The target is the YcbK family protein from Xanthobacter.

Target sequence: MRTALVGPLLASLPGLAFAEGQGVSADMRRALEARRGWPTALWLRRLSGEEVFADFRLPGGDWLPAGLVTLSWAMRDYRSDTAVEISPELIELLSRLQAGLSEIHGSAVPLVLQSGYRTLESNANTEGAARNSMHLMGQAADIKVPGFAPNAVAAAAAVVAAGGIGIYPTFTHVDVARPRFWRGEARKGA

Starting minibinder: MSIEEFLEELLKNGSAKLLVDVLDGKSSDPSKFSKKQDKVFKEFLSDFSPGDKKILKRMYKFVEGK

Predicted starting complex, target first:
Amino acid sequence: MRTALVGPLLASLPGLAFAEGQGVSADMRRALEARRGWPTALWLRRLSGEEVFADFRLPGGDWLPAGLVTLSWAMRDYRSDTAVEISPELIELLSRLQAGLSEIHGSAVPLVLQSGYRTLESNANTEGAARNSMHLMGQAADIKVPGFAPNAVAAAAAVVAAGGIGIYPTFTHVDVARPRFWRGEARKGA
Amino acid sequence: MSIEEFLEELLKNGSAKLLVDVLDGKSSDPSKFSKKQDKVFKEFLSDFSPGDKKILKRMYKFVEGK
Repeated sequence: MRTALVGPLLASLPGLAFAEGQGVSADMRRALEARRGWPTALWLRRLSGEEVFADFRLPGGDWLPAGLVTLSWAMRDYRSDTAVEISPELIELLSRLQAGLSEIHGSAVPLVLQSGYRTLESNANTEGAARNSMHLMGQAADIKVPGFAPNAVAAAAAVVAAGGIGIYPTFTHVDVARPRFWRGEARKGA
Repeated sequence: MSIEEFLEELLKNGSAKLLVDVLDGKSSDPSKFSKKQDKVFKEFLSDFSPGDKKILKRMYKFVEGK
């Protein structure tokens, strides 16, 4: 991105502030913090490093289709780049989890998406098929949260989640199926 | 009762208060748990370090009184 013409235009725009860092992560942190108290937006980071932020809901309850589409694309199967409609209830669950963990952390934290939707092929290469069936329907996510171990994320999810919670050595599984809890094992040499 | 059915009961609306109360040493409602259910509940909590339990309590306060 070229930045040669940014300075004069920004100086003329009311309300813009550049006292903090300039990176995409800093912008998304500020955007999420501006929405504190209402879980209506979600900040995801993909394994590629891609930062994704979207408003998916108006305050007061109406879904925002453009945000749901953006987040469904972000949560696509990373092996095949195949997307499905991700459950809005999962997106809201992730937003509630992010809001609470950000409050505990003292600043906004991203959810680092390890896996969202899985195709049949991708899921077949994943251990624990029964637990992974919710990924086939866009109803589950495996996440890391910077600053929190997987058990800590699971503890937070127990308060805000209505579905399954799986604790793995390097990530936490959450879904919007019936409430359930398990421990998973690391995959070696996978 | 399966572990899934047990967790479903705990994670329903109001179940977060139960988790916090048990962590604080307050009585749960004994009529809701068999000895087997109580064991599963305690095993669930044993997966959480003192720091994890603190996170659970802070999440509850965030949700409750925000």

All structures and outcomes here are computed, so statements about binding describe the predicted quality of an interface and have not been tested by experiment.

Round 1 combines I3→M/D52→L/L56→Q in the binder and is disfavored by the calculation. In the starting design, I3 grazes target F181, D52 rests against target N151 and A152, and L56 covers target A155 and V159. The variant cannot be placed reliably, so its contacts are unknown. A polar glutamine on a nonpolar patch is a plausible cause, but this round does not separate the substitutions. The starting design remains the baseline.

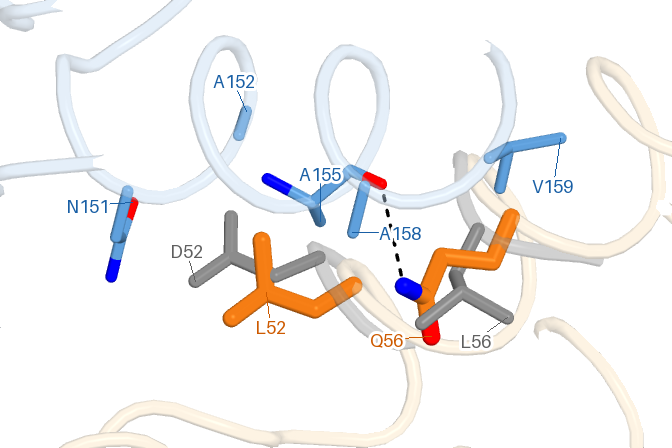
L56→Q and D52→L near target N151, A152, A155 and V159, with old side chains in gray, new ones in orange and target residues in blue. The close-ups each come from a single predicted structure, whose polar contacts are dashed; the description keeps to bonds found in a majority of the models.

Round 2 tries F44→W, and predicted affinity is essentially unchanged. From binder helix 3, either ring lies against target F181. The larger indole finds no additional partner, which suggests that phenylalanine already supplies the aromatic surface this spot can use. F44 stays.

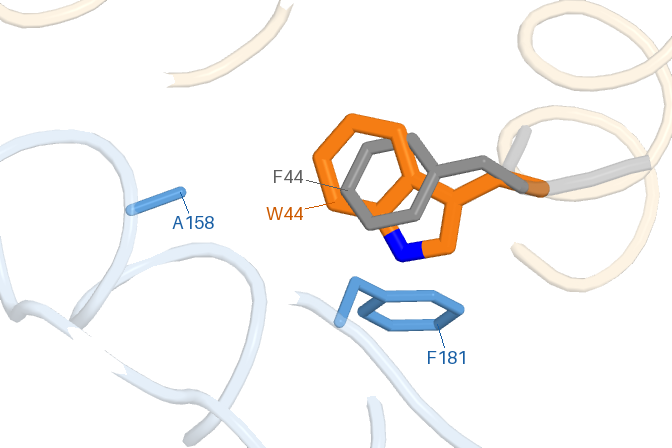
F44→W beside target A158 and F181.

In round 3, I55→Y gives a predicted loss. I55, on binder helix 4, fits against target F148 and A152, whereas the tyrosine variant has no dependable bound arrangement. A compact, branched hydrocarbon probably suits this space better than a long, rigid ring ending in a hydroxyl. The baseline keeps isoleucine.

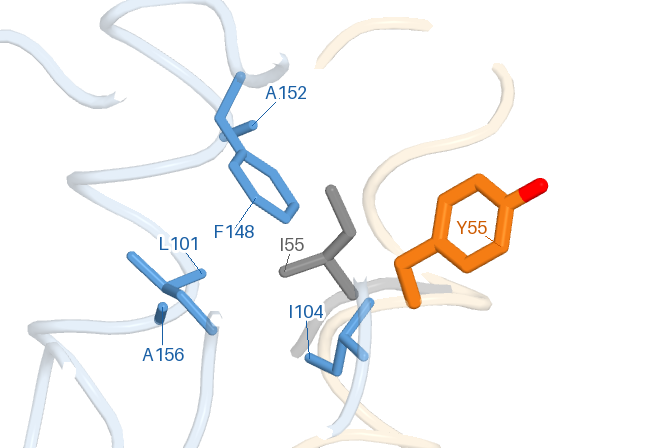
I55→Y, with the variant overlaid on the earlier design's pose, among target L101, I104, F148, A152 and A156.

Round 4 makes E4→D, which is expected to enhance affinity. On binder helix 1, E4 only brushes target P179 and R180. D4 settles against R180 and forms a hydrogen bond to the backbone of target F181. Aspartate keeps the charge but is a methylene shorter, so the benefit likely comes from better placement of a less flexible side chain. D4 enters the baseline.

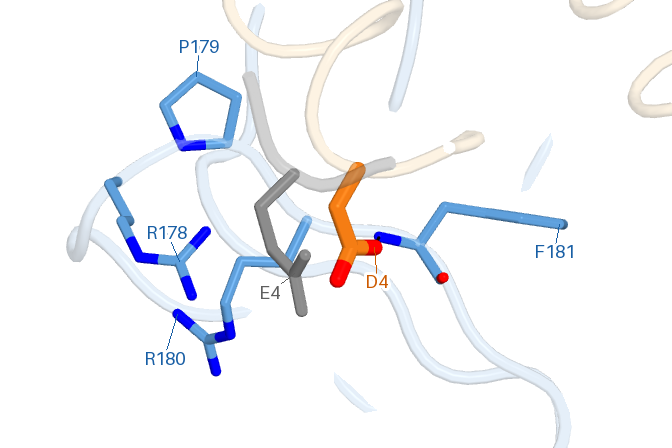
E4→D alongside target R178, P179, R180 and F181.

F62→L, in round 5, is expected to reduce affinity. F62 sits late in binder helix 4, where its ring spans target W38, A99, G100 and E103. With leucine, the binder's position becomes uncertain. Both residues are hydrophobic, so the site seems to need the breadth or flat face of the ring as well. F62 is retained.

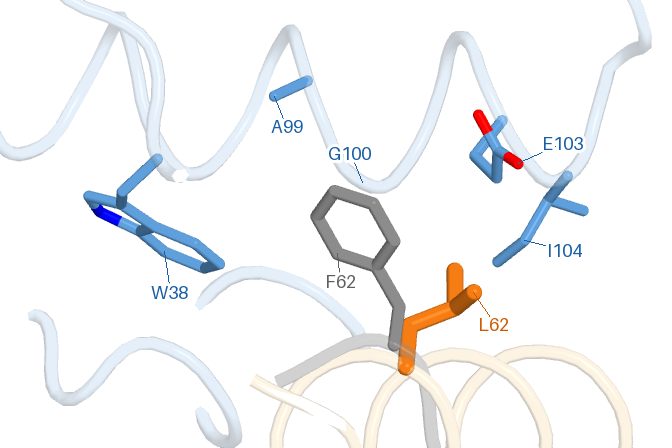
F62→L surrounded by target W38, A99, G100, E103 and I104.

Round 6 tests L7→V, with a neutral result. L7 on binder helix 1 leans on target F181, while V7 meets target P179 instead. Exchanging one nonpolar contact for another may explain the even outcome. The baseline continues with L7.

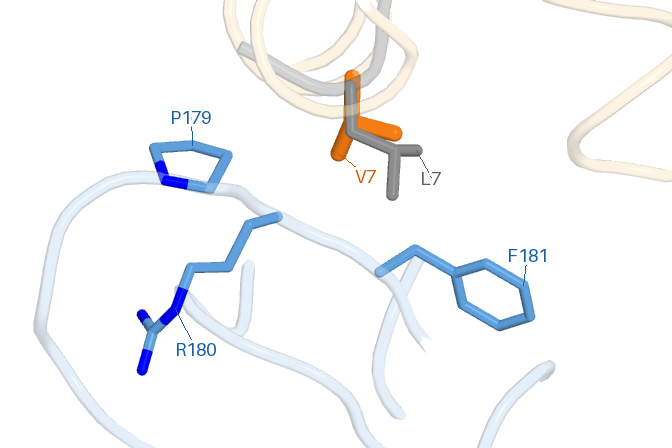
L7→V next to target P179, R180 and F181.

Round 7 introduces M59→Y and brings a large predicted loss. M59 reaches from binder helix 4 into a hollow lined by target G100, I104, A156 and V159. No trustworthy complex emerges with tyrosine. Methionine can bend to follow a tight nonpolar space, while a rigid ring with a polar tip probably cannot fit without pushing the helix away. The substitution is dropped.

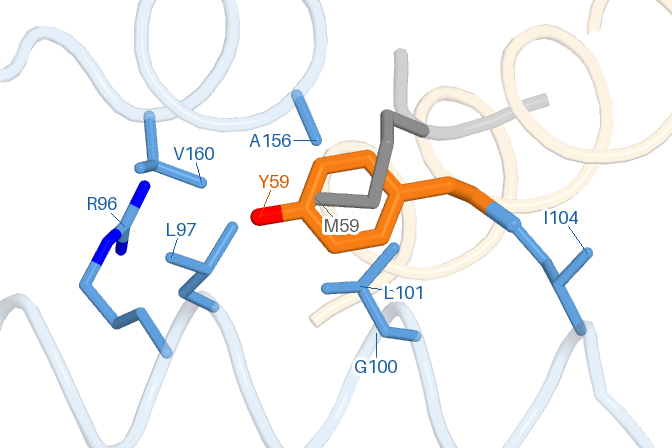
M59→Y amid target L97, G100, L101, I104, A156 and V160.

Round 8 takes L56→Q alone, and the calculation strongly disfavors it. L56 on binder helix 4 shields target A155 and V159, and the glutamine variant lacks a well-defined binding mode. Those target side chains offer an amide no hydrogen bonds to replace the ones it makes with water, a likely reason for the penalty. This substitution could also account for round 1, although the baseline there is different. L56 stays.

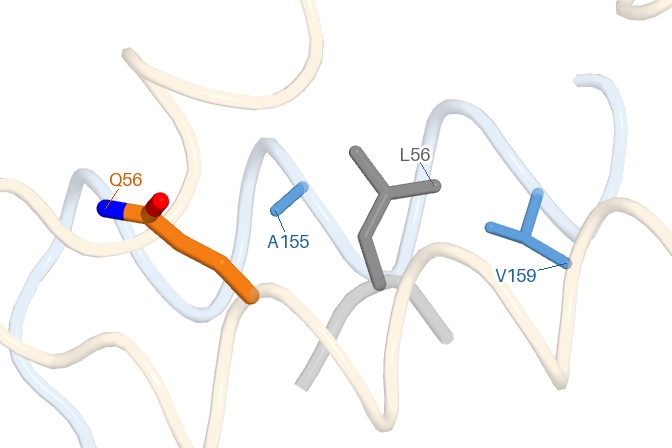
L56→Q, with the variant superimposed on the earlier design's pose, facing target A155 and V159.

In round 9, K66→Q leaves the prediction about level. The binder's C-terminal lysine touches target G37 and W38 and hydrogen-bonds to the G37 backbone. Q66 keeps only the W38 contact, while binder F62 picks up target R35. These shifts may cancel, or the chain end may simply contribute little. K66 is kept.

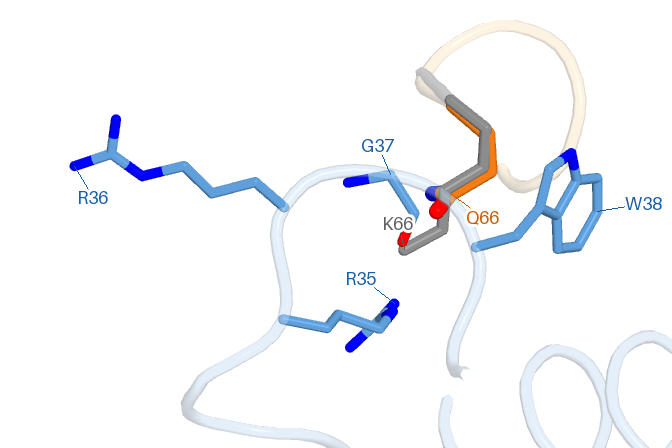
K66→Q by target R35, R36, G37 and W38.

Round 10 joins L11→Y/L19→H/F44→V, a set expected to reduce affinity sharply. In the baseline, L11 on helix 1 contacts target A161 and P179, L19 on helix 2 skims target A158, and F44 meets target F181. The variant's placement is too uncertain to read new contacts. Crowding at position 11, added polarity at 19 and lost aromatic surface at 44 could each contribute, and none can be singled out. All are discarded.

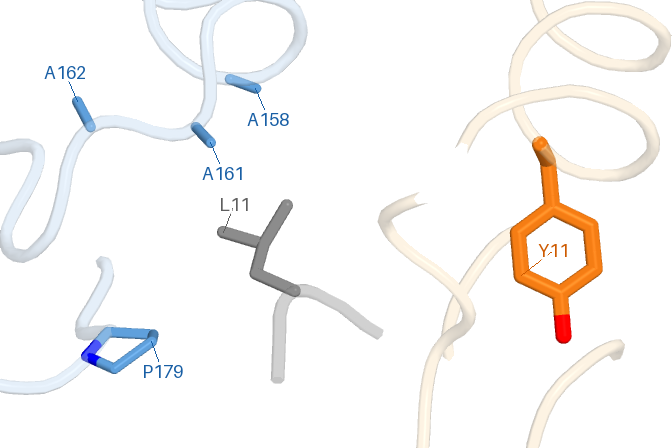
L11→Y, with the variant set onto the earlier design's pose, near target A158, A161, A162 and P179.

Round 11 applies L19→M/D47→E/F48→L for a predicted loss. L19 is marginal to the interface, but binder D47 forms a salt bridge with target R183 and uses its backbone to hydrogen-bond to target N151. F48, in the loop after binder helix 3, lies across target A154, A155 and F181. The variant yields no credible docking. Removing the ring or lengthening the acid might disturb this region, though the combination leaves the cause open. The baseline stands.

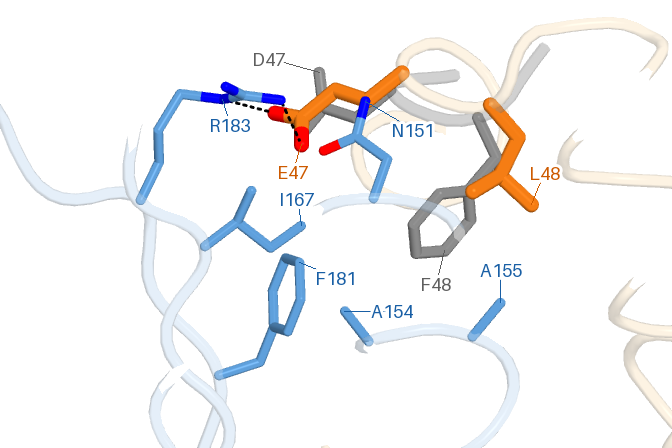
D47→E and F48→L with target N151, A154, A155, I167, F181 and R183.

I3→A makes no appreciable difference to the prediction in round 12. I3, near the binder's N terminus, touches target F181, while alanine has no lasting contact with the target. The isoleucine contact appears dispensable, perhaps because other binder residues also cover that ring. I3 remains in the baseline.

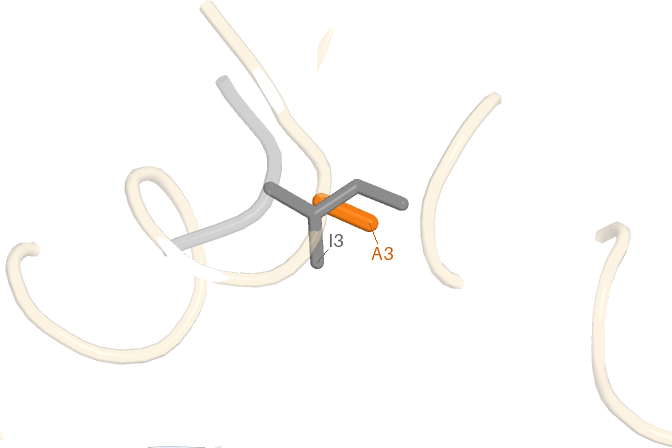
I3→A, with the old binder overlaid on the new pose and no target residue near enough to be drawn.

Round 13 tries L11→R, which the calculation favors. Like leucine, R11 lies against target A161 and P179, and it adds a hydrogen bond to the backbone of target A177. Arginine's hydrocarbon stem apparently stands in for leucine while its guanidinium tip reaches a backbone acceptor. R11 is carried forward.

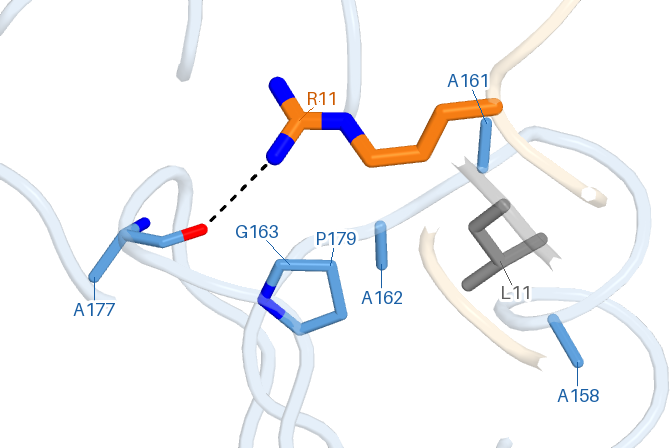
L11→R among target A158, A161, A162, A177 and P179.

In round 14, D4→N is neutral for predicted affinity. In the current baseline's model, D4 has only glancing contact with target P179, R180 and F181. N4 sits against R180, and elsewhere binder F48 loses contact with target I167. Since an amide of similar size does about as well as the acid, length may matter more than charge here, in keeping with round 4. D4 is retained.

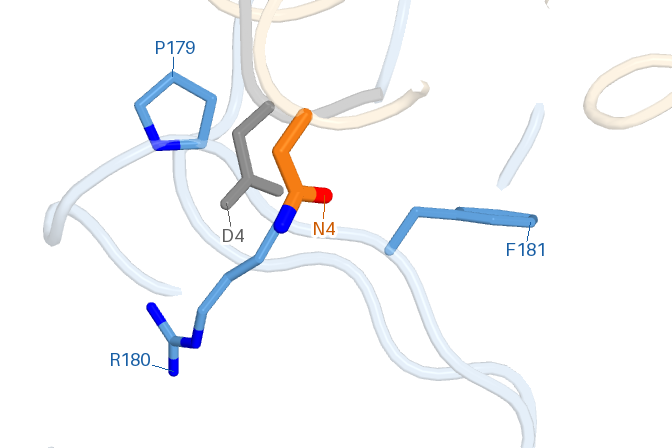
D4→N beside target P179, R180 and F181.

Round 15 makes D52→P, and the result is a large predicted loss. D52, early in binder helix 4, contacts target N151. P52 touches both N151 and A152 on the target, and binder D4 gains a salt bridge to target R178, so the contacts do not explain the outcome. Proline restricts the backbone and lacks an amide hydrogen, which might distort this end of the helix. The baseline keeps D52.

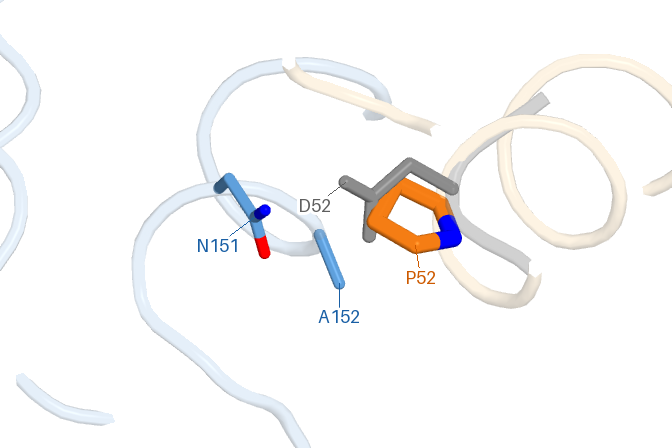
D52→P opposite target N151 and A152.

Round 16 tests D47→H and yields a predicted gain. This residue on binder helix 3 keeps its backbone hydrogen bond to target N151 and its contacts with target F181 and R183, but the salt bridge to R183 becomes a hydrogen bond. Elsewhere, binder F48 and K66 lose their contacts with target I167 and G37, respectively. The contacts give no clear reason for the gain, though a flat imidazole may fit better against the neighboring ring and guanidinium. H47 joins the baseline.

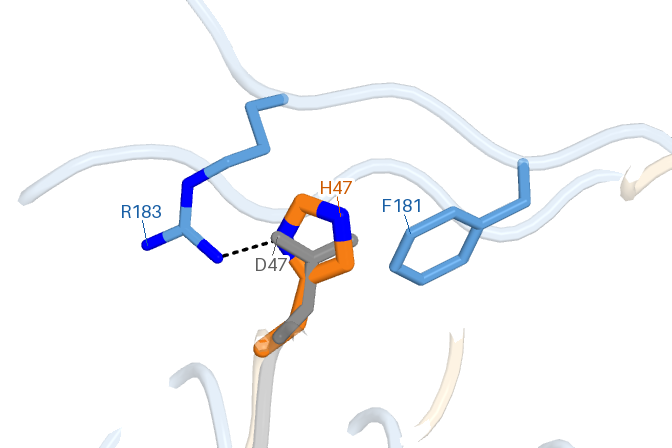
D47→H against target F181 and R183.

With R58→K in round 17, the prediction holds steady. R58 on binder helix 4 lies along target I104 and hydrogen-bonds to its backbone. K58 preserves the packing without that bond, while binder K66 gains contact with target G37 and W38. The bond thus seems either minor or offset by the new contacts. R58 stays.

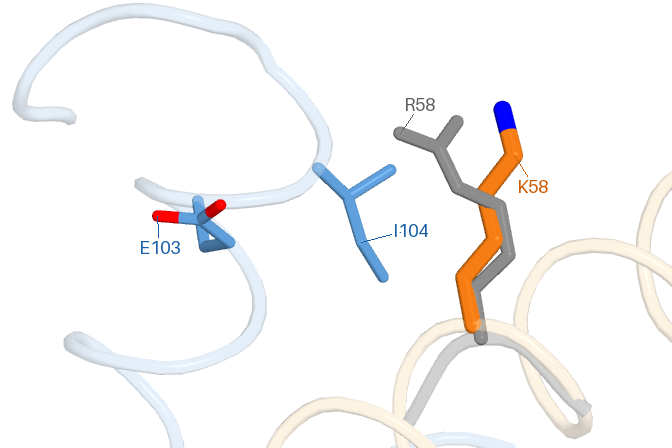
R58→K near target E103 and I104.

Round 18 combines E9→V/R11→Q/A16→I and is expected to enhance affinity. Binder position 9 has no persistent target contact before or after. R11 touches target P179 and bonds to the A177 backbone, whereas Q11 rests on target A161 and hydrogen-bonds to the backbone of target A158 and A162. On binder helix 2, I16 meets target V159 as alanine does, but with a larger nonpolar side chain. Binder L7 also gains target P179, and binder K66 gains target G37 and W38. Glutamine's ability to both donate and accept hydrogen bonds may help, as may fuller coverage of V159, but no substitution is isolated. All are carried forward.

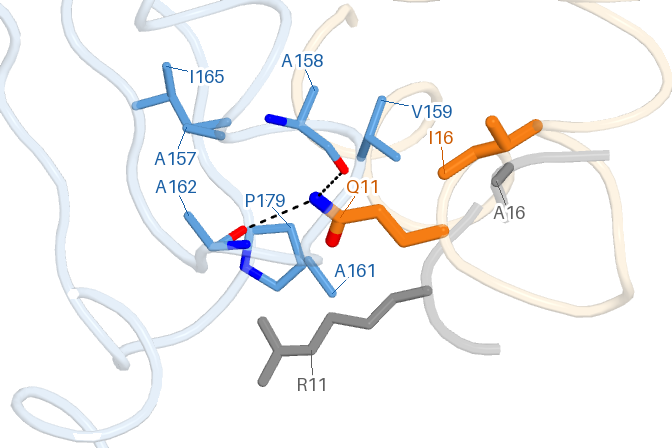
R11→Q and A16→I with target A158, V159, A161, A162 and P179.

The best design overall carries E4→D/E9→V/L11→Q/A16→I/D47→H. It shows a large predicted gain over the start, and its interface is modelled with confidence.

Final sequence: MSIDEFLEVLQKNGSIKLLVDVLDGKSSDPSKFSKKQDKVFKEFLSHFSPGDKKILKRMYKFVEGK

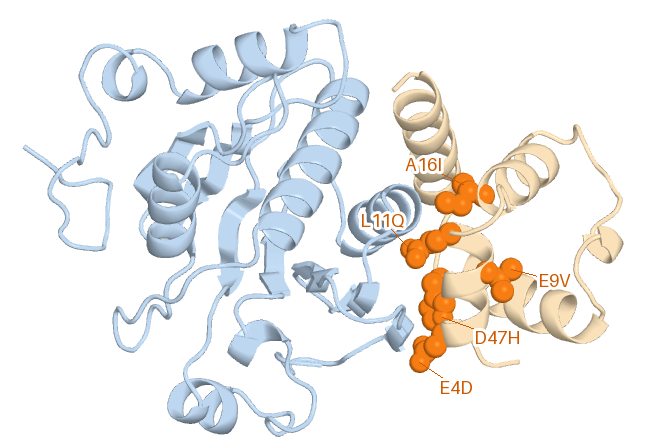
The whole final complex, with the target in pale blue, the binder in pale orange and side chains that differ from the start as orange spheres.

Against this target, the predictions favor a closely fitted nonpolar face on binder helix 4: I55 against target I104 and F148, L56 over target A155 and V159, flexible M59 among target G100, I104, A156, V159 and V160, and aromatic F62 beside target W38. Around target F181 the best design keeps binder F44 and F48. Tryptophan is tolerated at 44, while the need for a ring at either position is suggested only by combined substitutions.

Around this core, the calculation favors polar side chains that can both pack and hydrogen-bond, often to the target backbone. That means a short aspartate or asparagine at binder position 4, histidine at 47 beside target R183, and at 11 either arginine or, together with V9 and I16, glutamine. Binder positions 3, 7, 58 and 66 accept the substitutions tried with little predicted effect. The predictions argue against tyrosine at binder position 55 or 59, polar glutamine at 56, trading the ring at 62 for leucine, and proline at 52.